# Shaping a minibinder for adenosine monophosphate-protein transferase

The target was adenosine monophosphate-protein transferase. Its binding site comprised a pair of strands, nearby loops, the N-terminus and part of a helix.

Target sequence: MVIPAEANIIVGYSHFIKTVEDLNEIIRTHVPGSKYGIGFSEASGDRLIRYDGNDDDLVKACIENIRRISAGHTFVILIRNAYPINILNAVKMCQEVGSIFAATANPLQIIVYKGERGNGVLGVIDGYSPVGVESDADIEKRRQFLRRIGYKE

Starting minibinder, 89 residues: SEDDEDEDPSEVVARLKDGKIVVILSDDVTPEQVRQIRAINREMARAFDRGRLARNAAEFEAKIARTKDELVRQILRAVLRAAVAIERQ

Co-folded model of the target and the binder:
């Protein structure tokens, strides 16, 4: 998946063409200073890649990601100057959004079945597998980090 | 396909009789990683075409487990499990 520098990606499923307009409205409302792109693949009718955004490079990357996946009813958001945690609840609450496959800044692989009649997203690989269970020292480092960046008190 | 050397480096493919499993890769995947994945994908595709992938799944799991690269292992396990599920339909 193409994830430009300093960007986060959201990949999900949505069942209706108004997806790009609704997601655009959500992002503008919740994170008005962000740079973003949106891509969406229709599953029927015209079967076009639909797009929106305020950053040409992020919009182009969204279109390329949707083209590579090539599975109907898939959407991609690429966002800078904001994070998925800032918008993800609003995205999940969008009526036509059925699920989120990934929300990450990590390297992302998408597993797709490409068949004769259509294509389907089978799953994702978001970053790496765990290497162990956190120790007491790791727990303390995590607690200090969250307070340093302001997500906990 | 004889075109494997010219394949798009942004993906790896396991070809099946009626379709294919495609992994859309992240930008930081190296040519060496792509080469390792493609080599084992070809073996799995051959076993699938012969209807033997599920019965040989433990052998493929063992081969994948001996692969040093963590990302290569993750991708190959995902492909193997998807292909076995399709074979059993």
């Amino acid at each position: 998946m193409v994830i430009p520098a300093e960007a986060n990606i959201i990949v999900g499923y949505s069942h209706f063409i108004k997806t790009v307009e609704d997601l655009n409205e959500i992002i503008r409302t919740h994170v008005p200073g962000s740079k973003y792109g949106i891509g969406f693949s229709e599953a029927s009718g015209d079967r076009l890649i639909r797009y929106d955004g305020n950053d040409d490079d992020l919009v182009k990357a969204c279109i390329e990601n949707i083209r590579r996946i090539s599975a109907g009813h898939t959407f991609v958001i690429l966002i800078r100057n904001a994070y998925p945690i800032n918008i993800l609840n609003a995205v999940k609450m969008c009526q036509e959004v059925g699920s989120i496959f990934a929300a990450t800044a990590n390297p992302l692989q998408i597993i797709v079945y490409k068949g004769e009649r259509g294509n389907g997203v089978l799953g994702v690989i978001d970053g790496y597998s765990p290497v162990g269970v956190e120790s007491d020292a790791d727990i303390e480092k995590r607690r200090q980090f969250l307070r340093r960046i302001g997500y906990k008190e | 396909s004889e075109d494997d050397e010219d394949e798009d480096p942004s993906e790896v493919v396991a070809r099946l009789k009626d379709g294919k499993i495609v992994v859309i890769l992240s930008d930081d995947v190296t040519p060496e990683q792509v080469r390792q994945i493609r080599a084992i994908n070809r073996e799995m595709a051959r076993a699938f075409d012969r209807g033997r992938l599920a019965r040989n799944a433990a052998e493929f799991e063992a081969k994948i487990a001996r692969t040093k690269d963590e990302l290569v292992r993750q991708i190959l396990r995902a492909v193997l499990r998807a292909a076995v599920a399709i074979e059993r339909q």

All structures and outcomes were computed, and none was tested experimentally.

The binder's second strand paired with a target strand through backbone hydrogen bonds, while its third helix lay against target Ile111 and Ile125. Each variant carried swaps of binder residues in the reference, the best design so far, and replaced it only by outranking it.

## The paired strand and its loops

The first variant was Asp18Asn + Ile24Val. Binder Asp18 sat near the similarly charged target Glu116, and binder Ile24 touched target Met1, Arg68 and Ile110. The pair sharply lowered predicted affinity. The asparagine hydrogen-bonded to target Tyr113 and Glu116, but valine lost the packing against target Met1 and Ile110, perhaps outweighing the relief of repulsion.

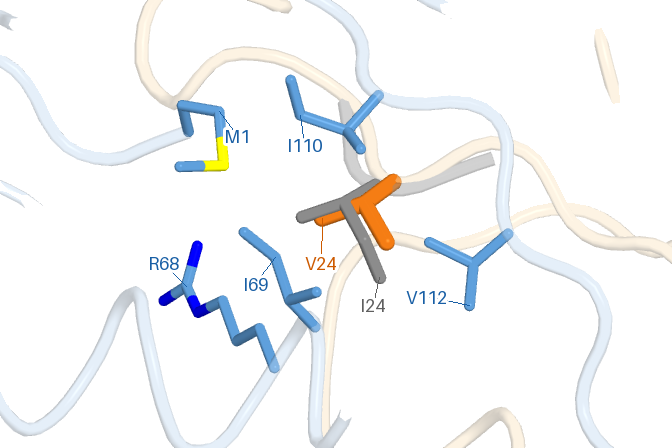
Ile24Val is shown with the old side chain gray, the new one orange, and target residues including Met1, Arg68 and Ile110 blue. These views use one predicted model apiece and draw its polar contacts as dashes; the discussion ignores those that don't recur across predictions.

In Asp18Asn + Asp27Ile + Glu70Ser, the same asparagine swap joined changes to binder Asp27, which grazed the target's N-terminus and Arg68, and binder Glu70, which contacted target Tyr128 and Ser129. Grafting these onto the reference greatly loosened its modelled grip. No reliable placement emerged, leaving the cause unclear.

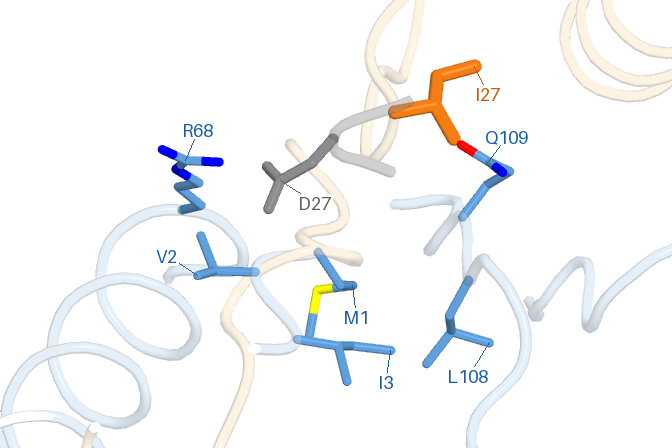
Asp27Ile is overlaid on the earlier pose near target Met1, Val2, Ile3 and Arg68.

Ile24Val + Gln74Arg + Ile75Val shortened the strand isoleucine again and changed two helix residues resting on target Ile125. Compared with the reference, it was predicted to reduce affinity greatly. Arginine hydrogen-bonded to the target Gly127 backbone, but both valines lost packing, which probably cost more.

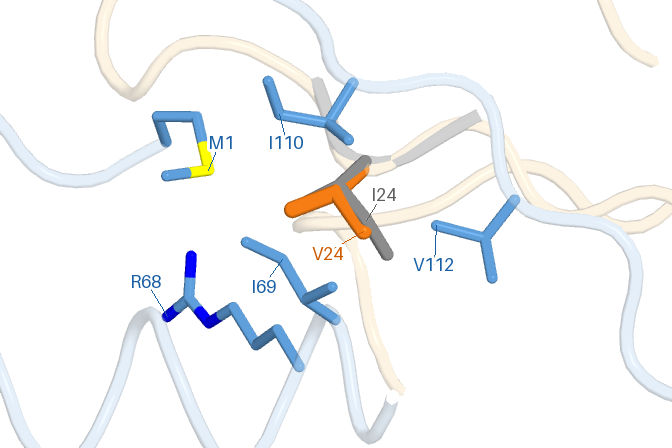
Ile24Val appears beside target Met1, Arg68 and Ile110.

## The helix face and the strand beside it

Next came Ser10Thr + Thr67Leu + Ala78Arg. Binder Ser10 grazed target Arg68, binder Thr67 had no lasting contact, and binder Ala78 touched target Ile111. Predicted binding rose, and this variant became the reference. The new threonine packed against target Arg68, while arginine spanned target Ile111 and Ile125 and hydrogen-bonded to the target Val124 backbone. Its long hydrocarbon stem and polar tip plausibly suited this patch, although no swap was isolated.

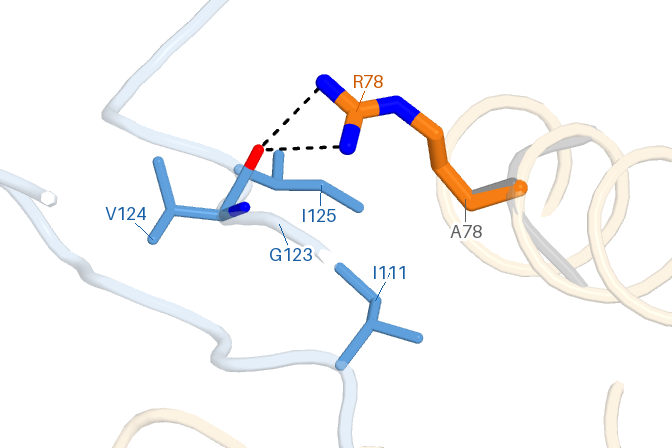
Ala78Arg faces target Ile111, Val124 and Ile125.

Lys20Glu + Ala39Asp + Arg78Ala removed that arginine, changed a noncontacting alanine and replaced binder Lys20, which lay against target Lys114. With these swaps, binding was expected to be far poorer. Glutamate kept the backbone bond but lost the packing, despite its complementary charge, and the restored alanine scarcely reached the target. Either loss could have mattered.

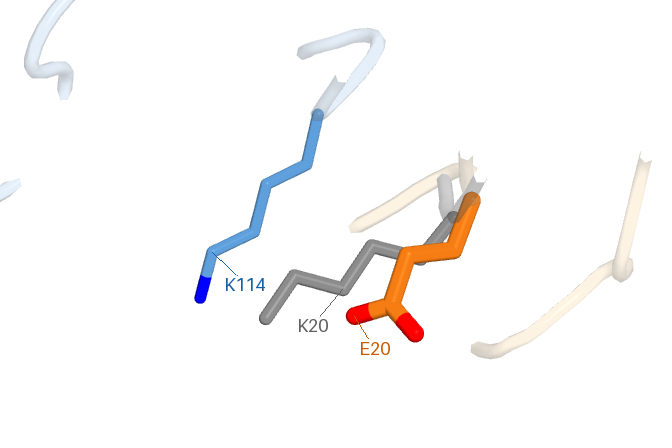
Lys20Glu sits opposite target Lys114.

Ser26Arg + Ile86Asn replaced a serine hydrogen-bonded to target Gln109 and an isoleucine resting on target Tyr113. The effect was much lower predicted affinity. The binder could not be placed with confidence; arginine may have crowded the serine's niche.

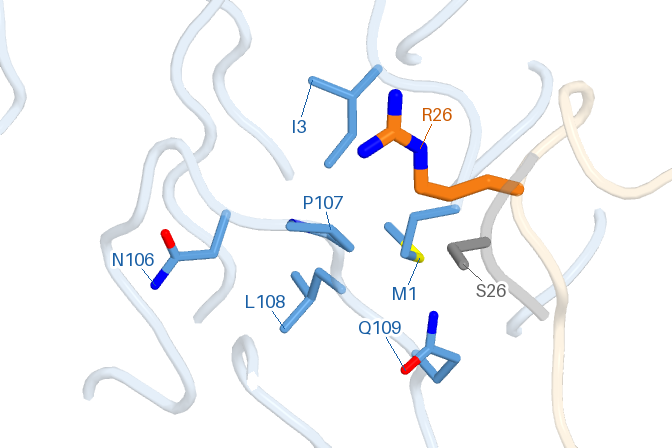
Ser26Arg is shown near target Pro107, Leu108 and Gln109.

In Asp18Glu + Val22Arg, the aspartate had only brushed the target, whereas the valine paired with target Val112 and touched target Lys114. Adding both to the reference loosened its computed grip considerably. Arginine kept those contacts and added a hydrogen bond to the target Arg68 backbone, so the contacts did not explain the result.

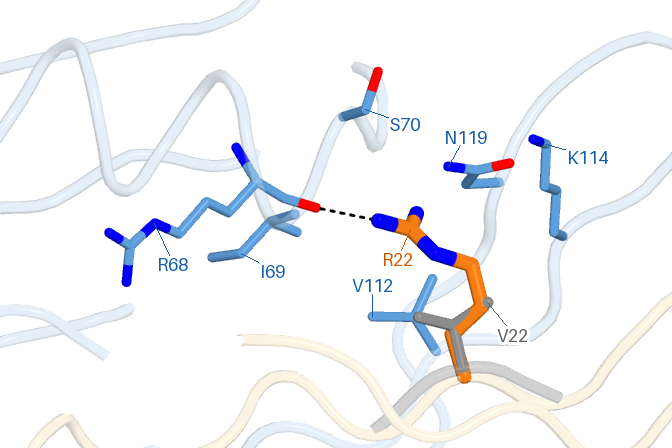
Val22Arg appears among target Arg68, Val112 and Lys114.

Asn41Leu + Ala82His changed a first-helix residue without steady target contact and an alanine just within reach of target Leu122. The pair was predicted to enhance affinity and was carried into the reference. Histidine packed against target Leu122, and binder Asp27 gained packing with target Val2 and a salt bridge to target Arg68. The ring may have filled a gap, though leucine could have helped by stabilizing its helix.

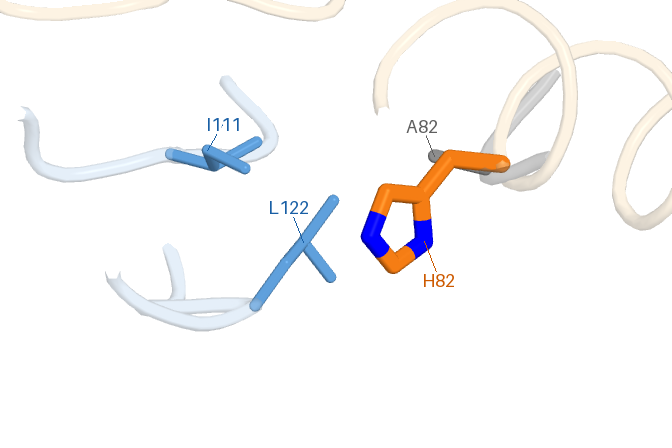
Ala82His lies near target Ile111 and Leu122.

## Side chains around the strand pairing

Ile24Val + Asp28Pro altered an isoleucine touching target Arg68 and Ile110 and an aspartate touching target Pro107. Modelled binding dropped steeply. Valine again lost packing with target Ile110, proline made no steady contact, and binder Asp27 lost its salt bridge, suggesting a disturbed loop.

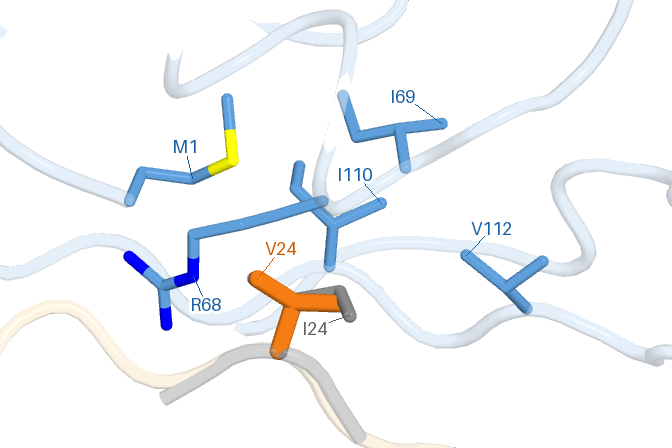
Ile24Val is drawn with target Arg68, Ile69 and Ile110.

Gly19Met + Arg78Tyr replaced a glycine skimming target Tyr113 and the arginine spanning target Ile111 and Ile125. Binding was likely to be much poorer with this pair. Both new residues packed against those partners, and tyrosine found backbone hydrogen bonds. However, binder Asp27 lost its salt bridge and binder Ile86 left target Tyr113, possibly displaced by methionine.

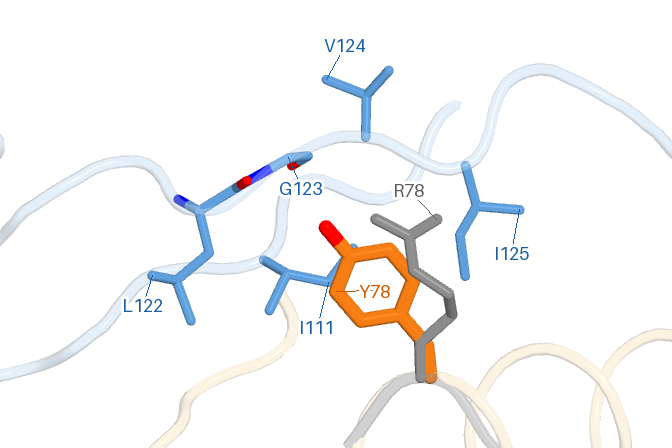
Arg78Tyr faces target Ile111, Leu122, Gly123 and Ile125.

Thr10Tyr + Val23Ser + Glu70Asp changed residues that touched target Arg68, Ile111 and, faintly, Ser129, respectively. Together they cut predicted affinity severely. No dependable complex resulted; polar serine was perhaps a poor partner for the target isoleucine.

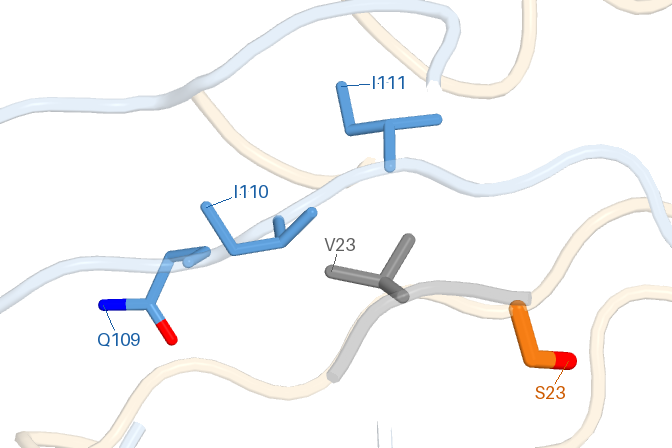
Val23Ser is superimposed on the earlier pose beside target Gln109, Ile110 and Ile111.

Gly19Ala + Ile24Val revisited the glycine near target Tyr113 and the isoleucine against target Ile110. Grafted onto the reference, they markedly weakened its predicted grip. Alanine reached the tyrosine, but valine again lost packing, as did binder Lys20. Every variant containing Ile24Val fared badly, suggesting that the missing carbon mattered, though this swap never came alone.

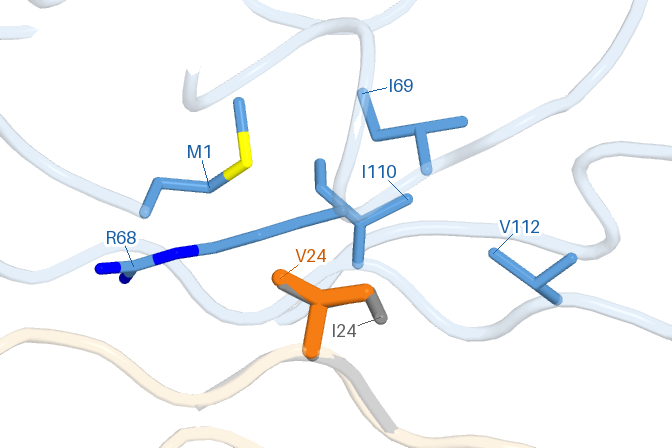
Ile24Val is seen against target Arg68, Ile110 and Val112.

## The strand and the loop by the target's N-terminus

Asp18Ala + Leu25Lys replaced an aspartate grazing target Glu116 and a leucine whose backbone bonded to target Met1. Relative to the reference, it was predicted to reduce affinity sharply. The binding geometry was uncertain, so any penalty for burying lysine remained conjecture.

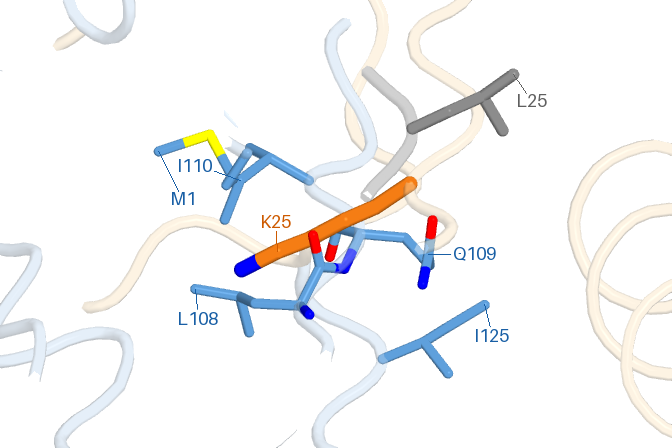
Leu25Lys is laid onto the earlier pose near target Met1, Gln109 and Ile125.

Lys20Tyr + Asp27Val removed the lysine lying along target Lys114 and the aspartate bridged to target Arg68. Computed binding fell a long way. There was no trustworthy pose to inspect, but valine's inability to form a salt bridge may have contributed.

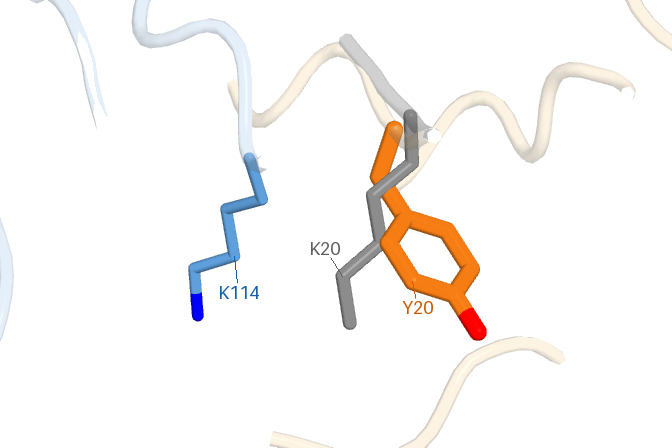
Lys20Tyr is shown beside target Lys114.

Val22Asp + His82Met changed residues resting on target Lys114 and Leu122, respectively. With both made, binding was expected to be far weaker. The complex was left unresolved; aspartate, generally a poor strand former, may have undermined the pairing.

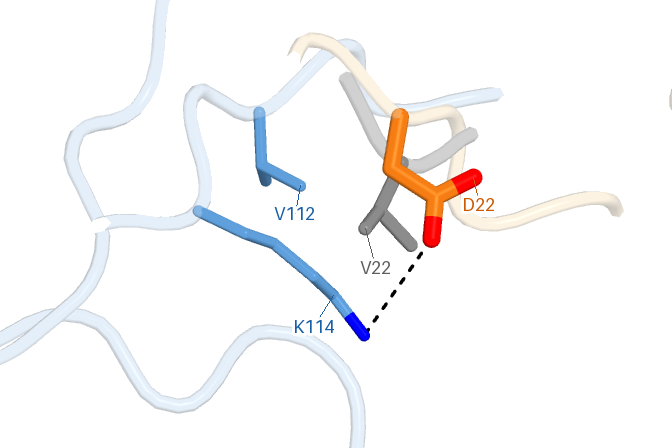
Val22Asp sits by target Val112 and Lys114.

Ser26His + Asp27Arg + Ile86Lys replaced partners of target Gln109, Arg68 and Tyr113, respectively. These swaps lowered predicted affinity. Histidine still touched target Pro107, arginine bonded to the target Ile3 backbone, and lysine lay against target Tyr113. Losing the serine's hydrogen bonds and the aspartate's salt bridge probably contributed to the decline.

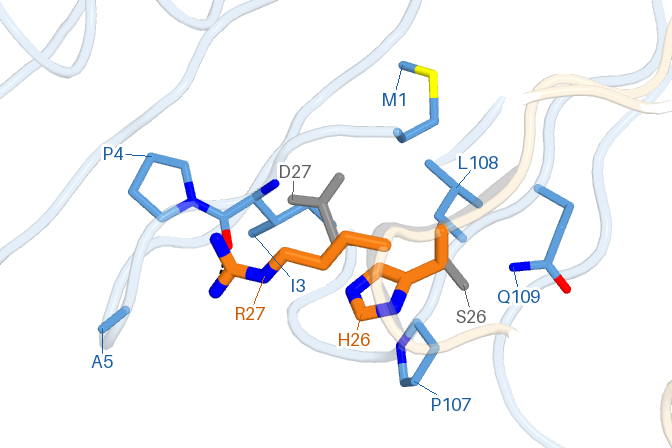
Ser26His + Asp27Arg appears near target Ile3, Pro107 and Gln109.

Val22Ile + Leu25Gln changed residues whose backbones bonded to target Val112 and Met1, respectively. Placing them on the reference greatly loosened its modelled grip. No convincing arrangement emerged to explain why, though both variants with a polar replacement for binder Leu25 shared this fate.

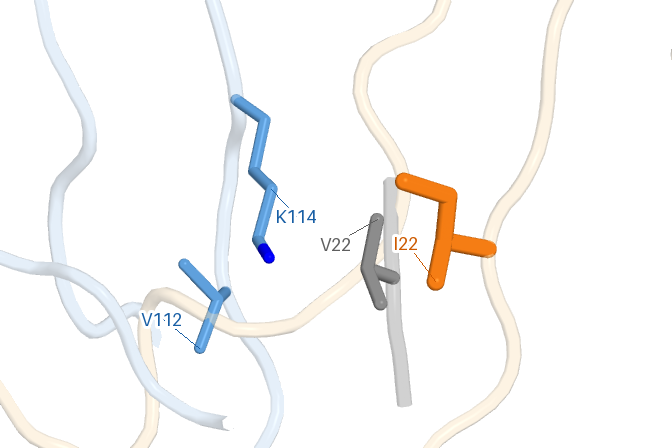
Val22Ile is overlaid on the earlier pose beside target Val112 and Lys114.

## The whole interface

The best design carried Ser10Thr + Asn41Leu + Thr67Leu + Ala78Arg + Ala82His and was predicted to bind far better than the start.

Final sequence: SEDDEDEDPTEVVARLKDGKIVVILSDDVTPEQVRQIRAILREMARAFDRGRLARNAAEFEAKIARLKDELVRQILRRVLRHAVAIERQ

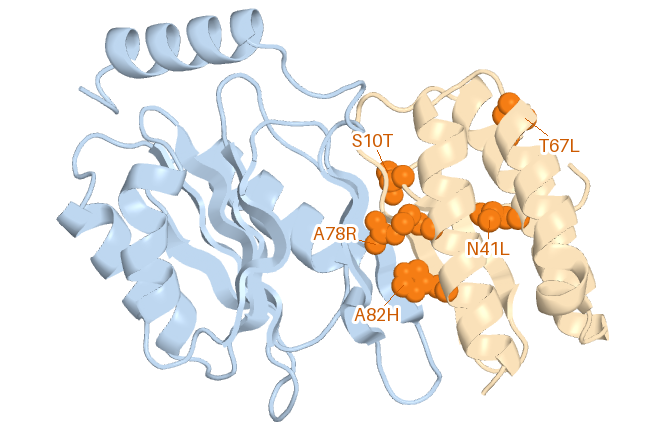
The final complex shows the target in pale blue and the binder in pale orange, with changed side chains as orange spheres.

Because swaps always came in groups, individual preferences remained inferences. The predictions favored a binder strand paired through Lys20, Val22 and Ile24 with target Lys114, Val112 and Ile110, with hydrophobic side chains at binder positions 22 to 25. In the following loop, they favored a small hydrogen-bonding Ser26 for target Gln109 and an acidic Asp27 for target Arg68, which binder Thr10 also touched.

On the binder helix, they favored Ile75 and the long, polar-tipped Arg78 over target Ile125, a ring-sized His82 against target Leu122, and hydrophobic Ile86 against target Tyr113. They argued against shortening the interface isoleucines, making the strand's hydrophobic stretch polar, or trading established packing for extra hydrogen bonds.